This site on a putative Plasmodium dynein light chain asks a binder to satisfy opposite charges at close quarters. Its largely helical surface sets aspartates beside a lysine, among asparagines and small hydrophobic patches. Covering polar groups costs them their water, so a binder must offer partners in return.

Target sequence: MNADNFSLNLKKHMQSLLIRRSDIPYYNQNNIVDIITGVLDKYTDANTNDINVENAIKNIKEILDKTFGTGWICLIGESFSFNISAKENSFLFCFYQGYLAIVVYKC

Starting nanobody: QVQLQESGGGLVQPGGSLRLSCAASGFTISSYALRWYRQAPGEEREFVAFISSYGGITNYADSVKGRFTISRDNGKNTLYLQMNSLKPEDTAVYFCVAKDRGGNESWGQGTQVTVSS

Co-folded model of the target and the binder:
């Protein structure tokens, strides 16, 4: 593997949505990842890459509540710690674009 | 190689309707979340609509909500955008986009939509 292929592969990996921890069943996990990604894309400025995180959080929760029942919580930030007791099969922790942390869960 | 081809653009009067199609080749769309973006002359690309890979979950830009409908037909390997109540402000080149979870994007060439009396 040459240096160009390694660097390009690393950039792709850092730009993807990366699941760090999840107890959500596979089929629901895919839909929740699609929701998170789709909403963050909607609220990302194409020119500056700035993300309107406050509106993204509201929209993610809105769609999750409508799709999977009420009680969803969404956290987004660049630096935070958490210790969460979530309902079984409702917890997902991921990164968007390699830096933005997202936690969704149901309580 | 992944390829997306838009069609269905054209000239339409305000208040009119158009249906855009995006035919995919070199991959199947069934496992992809799909999107429409648009770009007016001299402006940045703007998010229009999103549809999930499963379950038909959709989201729209506020400017098109209630007027545009995104849909997919996995059997025909095609993404659609139904555009109703068109306004001059909707004039743009429209692009379909497939985005995988590894960060790979495929963009179509675009189709021109012009809303003018």
């Amino acid at each position: 593997m040459n240096a160009d292929n390694f660097s390009l592969n690393l950039k792709k990996h850092m730009q993807s949505l990366l699941i760090r921890r999840s107890d959500i069943p596979y089929y629901n996990q895919n839909n929740i990842v699609d929701i998170i990604t789709g909403v963050l894309d909607k609220y990302t400025d194409a020119n500056t890459n700035d993300i309107n995180v406050e509106n993204a959080i509201k929209n993610i929760k809105e769609i999750l509540d409508k799709t999977f029942g009420t009680g969803w919580i969404c956290l987004i930030g660049e630096s935070f710690s958490f210790n969460i007791s979530a309902k079984e099969n409702s917890f997902l922790f991921c990164f968007y674009q390699g830096y933005l942390a997202i936690v969704v869960y149901k309580c | 190689q992944v390829q997306l081809q838009e069609s269905g653009g054209g000239l339409v009067q305000p208040g009119g309707s158009l249906r855009l199609s995006c035919a995919a080749s070199g991959f199947t769309i069934s496992s992809y979340a799909l999107r429409w973006y648009r770009q007016a002359p001299g402006e940045e690309r703007e998010f229009v609509a999103f549809i999930s890979s499963y379950g038909g979950i959709t989201n729209y830009a506020d400017s098109v909500k209630g007027r545009f409908t995104i849909s997919r037909d996995n059997g025909k390997n095609t993404l659609y955008l139904q555009m109703n109540s068109l306004k001059p402000e909707d004039t743009a080149v429209y692009f379909c986009v497939a985005k995988d979870r590894g960060g790979n994007e495929s963009w179509g060439q675009g189709t021109q939509v012009t809303v003018s009396s």

Structures and outcomes here are all computed, so every statement about binding is a prediction from a modelled interface. Residues are numbered sequentially along each chain, without an antibody scheme.

Initially, the nanobody's Arg35 and Lys99 pair with target Asp41, its Ser53 and Arg101 engage target Asp34, and its framework meets target Lys42. Each candidate mutates the parent sequence, the best design so far.

## Candidate 1

With Y54Q in CDR2 and R101L in CDR3, the candidate ranks lower. Binder Tyr54 lies against target Tyr27 and Asn31, whereas glutamine only grazes Asn31. Leu101 keeps the arginine's contact with target Val33 but loses its salt bridge to Asp34 and hydrogen bond to the Asn30 backbone. Either mutation could be responsible.

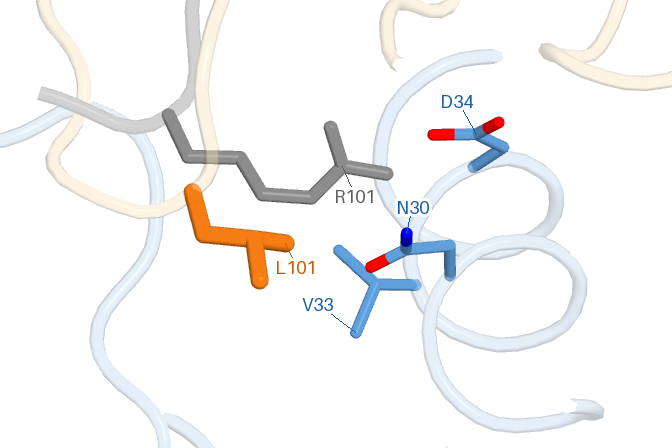
R101L beside target Asn30, Val33 and Asp34, with the old side chain gray, the new one orange and target residues blue. Only one of the repeated predictions is pictured each time, with dashes for its possible hydrogen bonds; some don't hold up in repeat predictions, and the text doesn't count them.

## Candidate 2

I57N, K99I and N104I make the modelled interface deteriorate sharply, leaving no reliable pose. In the parent sequence, CDR2's Ile57 rests on target Asn31, Ile35 and Thr67, while CDR3's Lys99 pairs with Asp41 and Asn104 has no steady partner. Making a greasy contact polar and removing a paired charge are both plausible costs.

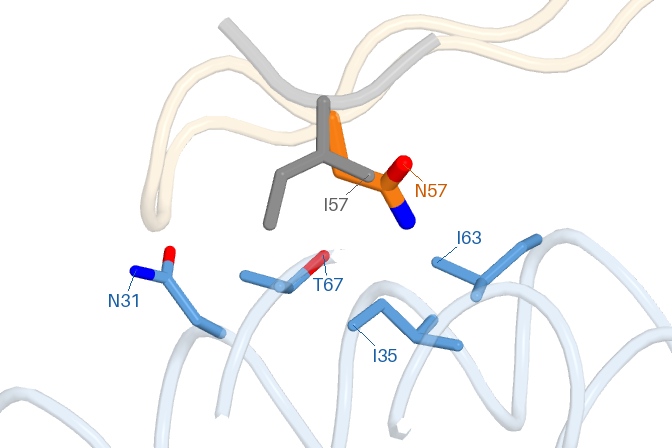
I57N overlaid on the earlier pose, near target Asn31, Ile35, Ile63 and Thr67.

## Candidate 3

Predicted affinity falls steeply with S53N, I57V and K99R. The chemistry looks conservative, yet no convincing complex emerges. Asparagine may not reproduce binder Ser53's hydrogen bonding to target Asp34, valine offers less surface to target Ile35, and arginine presents its charge differently to Asp41. These effects cannot be separated.

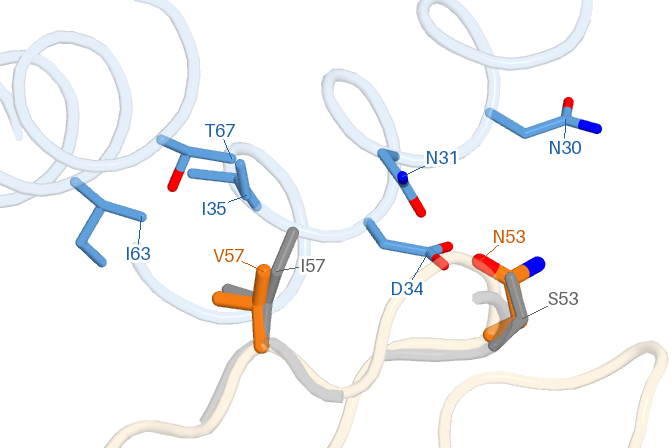
I57V and S53N superimposed on the earlier pose, around target Asn31, Asp34 and Ile35.

## Candidate 4

G55A, alone in CDR2, ranks lower. Binder Gly55 has no steady target contact to lose, but the alanine variant cannot be placed with confidence. The contacts do not explain this result.

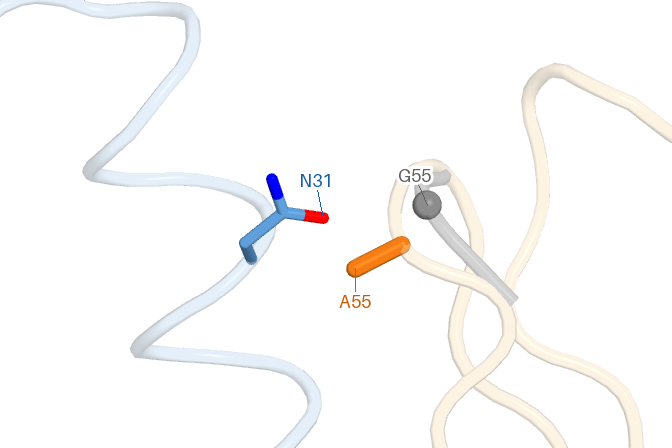
G55A next to target Asn31.

## Candidate 5

Combining Y54L with G103A ranks far lower, and the binding mode becomes uncertain. Leucine replaces the binder ring that meets target Tyr27 and Asn31, while alanine adds a methyl where CDR3 only brushes target Ser16. Altered packing at position 54 is a possible cause, though neither mutation is isolated.

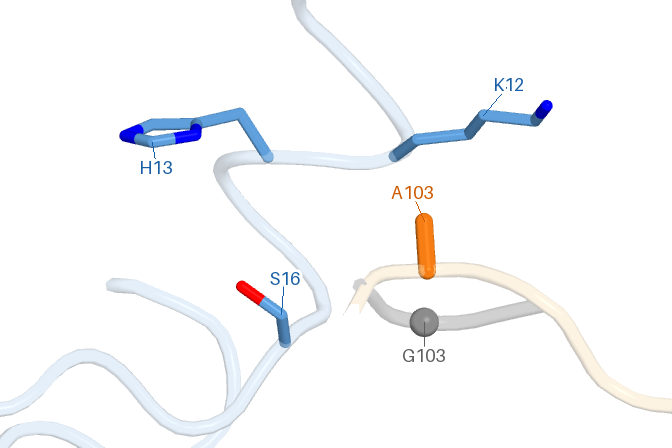
G103A laid onto the earlier pose, near target Lys12, His13 and Ser16.

## Candidate 6

Under S52K and Y54V, the modelled interface deteriorates badly and yields no trustworthy pose. Binder Ser52 sits against target Asp34, so lysine might seem a natural partner, but its long chain may not fit there. Valine also removes the ring facing target Tyr27.

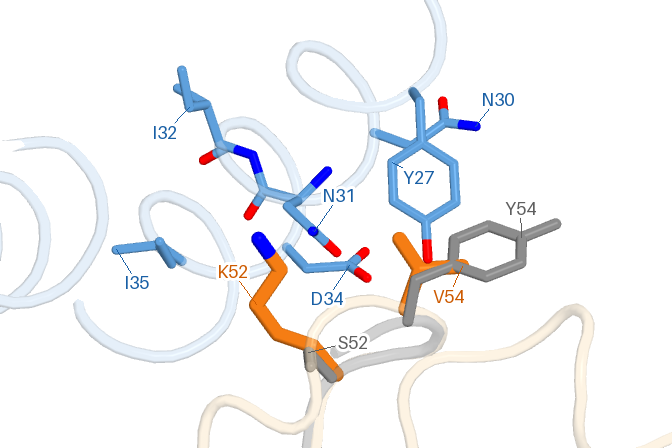
S52K and Y54V overlaid on the earlier pose, around target Tyr27, Asn31 and Asp34.

## Candidate 7

S52W with Y54T brings a large fall in predicted affinity. No dependable pose remains to inspect, but an indole replacing the small serine beside target Asp34 could well crowd the helix. Threonine's shorter reach toward target Tyr27 is an alternative explanation.

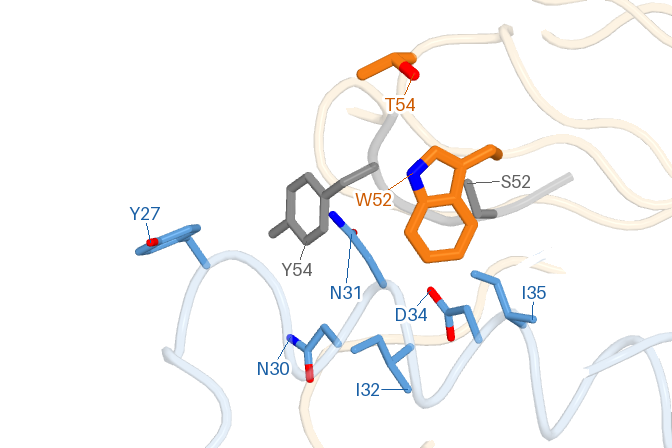
S52W and Y54T with target Tyr27, Asn31, Asp34 and their neighbours.

## Candidate 8

G55I and E105Q together rank higher. Binder Ile55 now packs against target Asn31, where glycine offered nothing steady, while CDR3 position 105 has no lasting contact before or after. The gain comes even though binder Arg101 loses its polar links to target Asn30 and Asp34, and Phe50 leaves Asp34.

New packing is the likeliest reason, with alanine presumably too short to supply it, although removing a negative charge may also help. Both mutations enter the parent sequence.

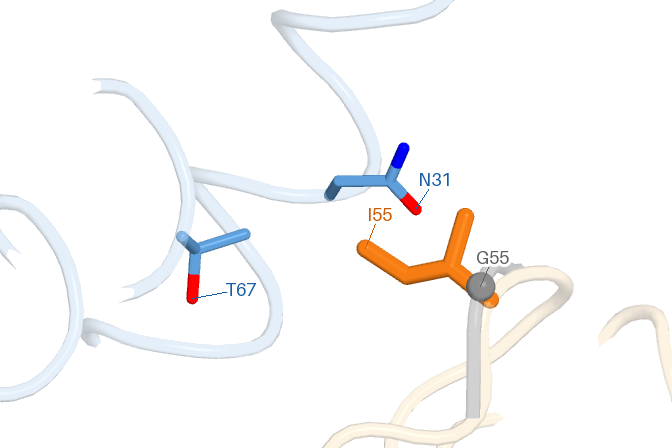
G55I beside target Asn31 and Thr67.

## Candidate 9

S53A, I55F and the reversion Q105E rank far lower, without a credible pose. Alanine removes the hydroxyl that bonds to target Asp34, phenylalanine puts a broad ring where isoleucine meets target Asn31, and glutamate restores a charge with no steady partner. Crowding at position 55 is plausible but unproven.

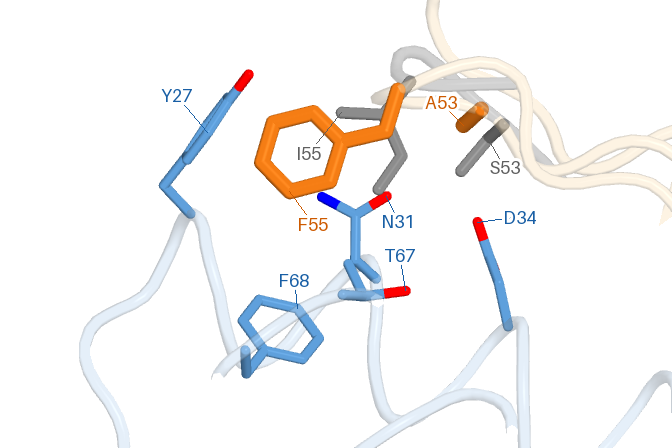
I55F and S53A among target Tyr27, Asn31, Asp34, Thr67 and Phe68.

## Candidate 10

The modelled interface deteriorates severely with S52R and N59Q, both in CDR2, and the placement is unresolved. Arginine is another large replacement for the serine against target Asp34, which suggests limited room. Glutamine lengthens binder Asn59 and may disturb its hydrogen bonds to target Lys42 and to the target's own Asn59.

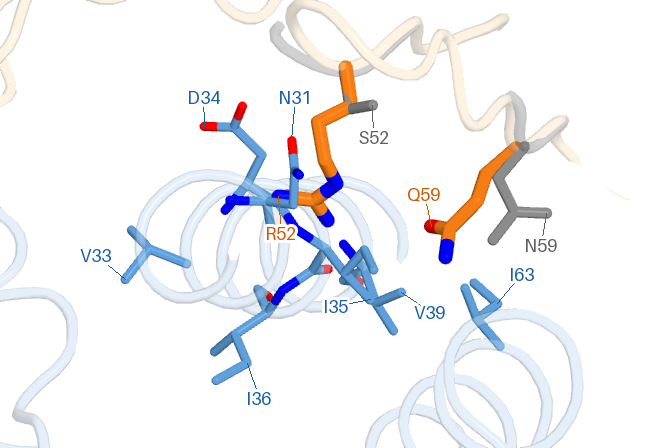
N59Q and S52R placed on the earlier pose, near target Asp34, Ile35, Val39 and Ile63.

## Candidate 11

Predicted affinity rises with N59D alone. The binder's aspartate keeps the hydrogen bond to target Asn59 and now packs against target Lys42, forming a salt bridge with it. Adding a complementary charge with almost no change in shape probably explains the gain, even though binder Lys65 now lies close to the like charge of Lys42. Asp59 joins the parent sequence.

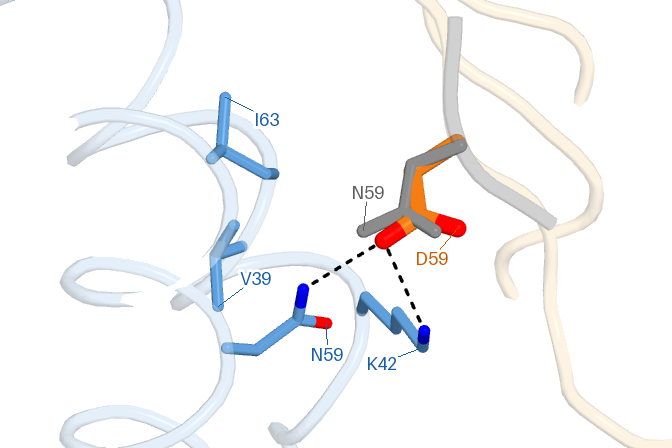
N59D with target Val39, Lys42, Asn59 and Ile63.

## Candidate 12

Pairing S53A with the reversion D59N ranks lower. Binder Ala53 retains the backbone hydrogen bond to target Asp34 but lacks the hydroxyl's, and position 59 trades its salt bridge with target Lys42 for a neutral hydrogen bond. Binder Phe50 shifts from target Val39 to Asp34, and Arg101 settles against Asn30. Given candidate 11, the lost charge could account for the decline.

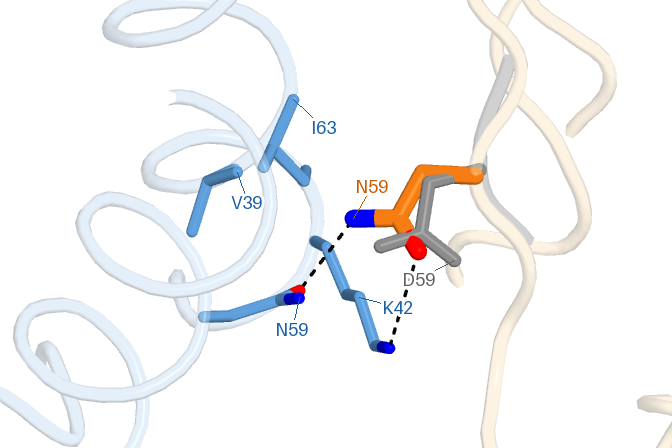
D59N with target Val39, Lys42, Asn59 and Ile63.

## Candidate 13

F50A and R101D send predicted affinity sharply down, with no well-defined complex. CDR2's Phe50 covers target Gly38 and Val39, and alanine would probably leave a gap over the glycine. Binder Arg101 only skims target Leu17, Asn30 and Val33 in the parent sequence, but an aspartate there might be repelled by target Asp34.

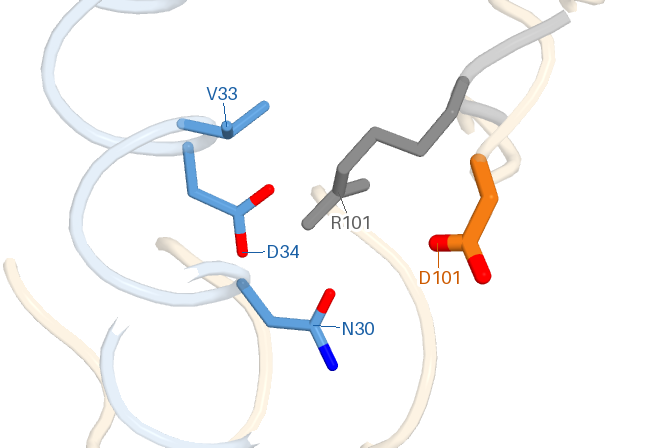
R101D overlaid on the earlier pose, beside target Asn30, Val33 and Asp34.

## Candidate 14

With F50M, S53R and I55Q, the ranking is essentially unchanged. Binder Arg53 keeps the backbone bond to target Asp34, adds a salt bridge to it and reaches Asn30. Gln55 hydrogen-bonds to target Asn31 and touches Tyr27, while binder Ser52 and Tyr54 also gain contacts nearby. However, Met50 covers target Gly38 without Val39, and binder Asp59 stops packing against Lys42. Gains and losses may cancel, and the parent sequence stays.

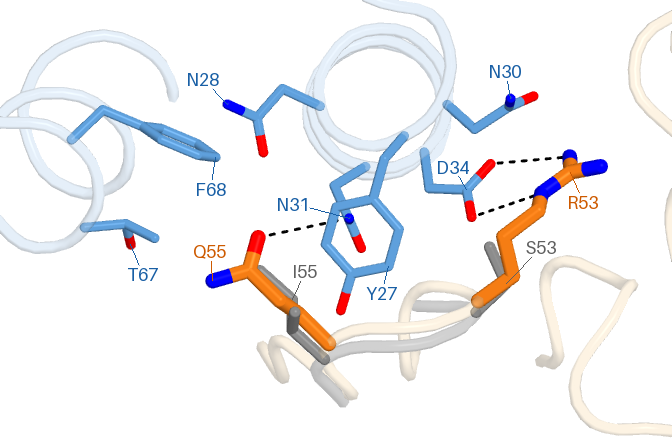
I55Q and S53R around target Tyr27, Asn30, Asn31 and Asp34.

## Candidate 15

The modelled interface deteriorates when R35K in CDR1 accompanies D59G. Binder Lys35 still pairs with target Asp41 but lacks the arginine's hydrogen bond to Thr37, and binder Lys99 loses its own bridge to Asp41. Gly59 gives up the contacts with target Lys42 and Asn59. Both charged anchors appear weakened, so neither mutation can take sole blame.

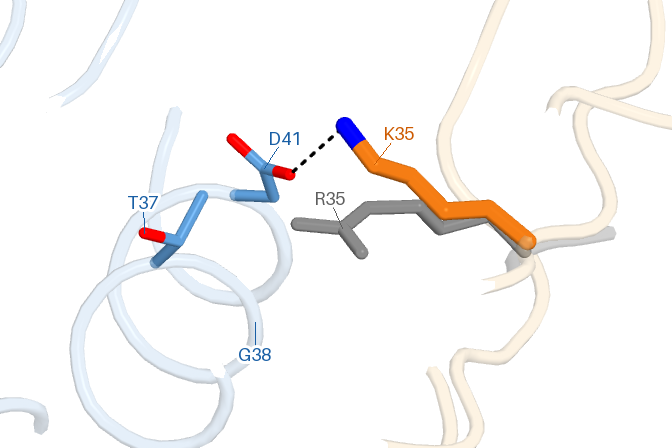
R35K beside target Thr37, Gly38 and Asp41.

## Candidate 16

S53A, Y54Q and G103A rank higher. Binder Gln54 packs against target Tyr27, whereas the parent's tyrosine had only a glancing contact with Asn31. Ala53 keeps the backbone bond to target Asp34, Ala103 just brushes Ser16, and Arg101 gains packing on Asn30.

Each mutation appeared earlier in a lower-ranked combination, so those results did not condemn them individually. The Tyr27 contact may contribute here, but none is tested alone. All three are carried forward.

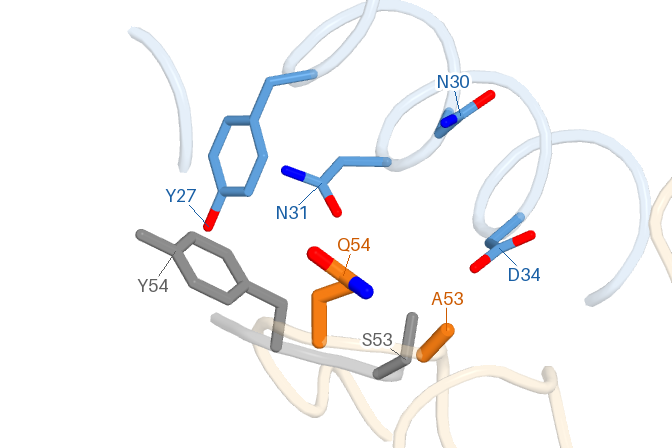
S53A and Y54Q with target Tyr27, Asn30, Asn31 and Asp34.

## The resulting design

Candidate 16 is the best overall, ranking far above the start with a confidently modelled interface. It carries S53A, Y54Q, G55I, N59D, G103A and E105Q.

Final sequence: QVQLQESGGGLVQPGGSLRLSCAASGFTISSYALRWYRQAPGEEREFVAFISAQIGITDYADSVKGRFTISRDNGKNTLYLQMNSLKPEDTAVYFCVAKDRGANQSWGQGTQVTVSS

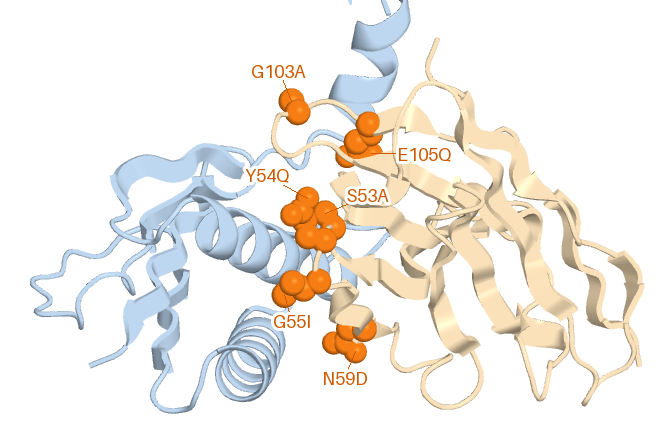
The final complex, with the target pale blue, the binder pale orange and side chains that differ from the start as orange spheres.

## What this target wants

The predictions favor complementary charges along the helix. The clearest evidence is for aspartate at binder position 59, pairing with target Lys42 and hydrogen-bonding to target Asn59. The framework's Phe47 and the Tyr60 backbone also meet Lys42. Binder Arg35 and Lys99 supply positive charge to target Asp41, and Arg101 again pairs with Asp34 in the final model, although these positions are never mutated alone.

Around those charges, the models favor fitted packing: binder Phe50 over target Gly38 and Val39, Ile57 against Ile35, Ile55 against Asn31, and Gln54 against Tyr27. Position 53 bonds to target Asp34 through its backbone, so its hydroxyl appears dispensable, while position 52 seems to need a small side chain.

The predictions argue against bulk at binder position 52, alanine at 55, and removing the negative charge at 59. More tentatively, since the evidence comes from combined mutations, they also disfavor phenylalanine at 55, shrinking Phe50 to alanine, smaller or polar residues at 57, and an acid at 101.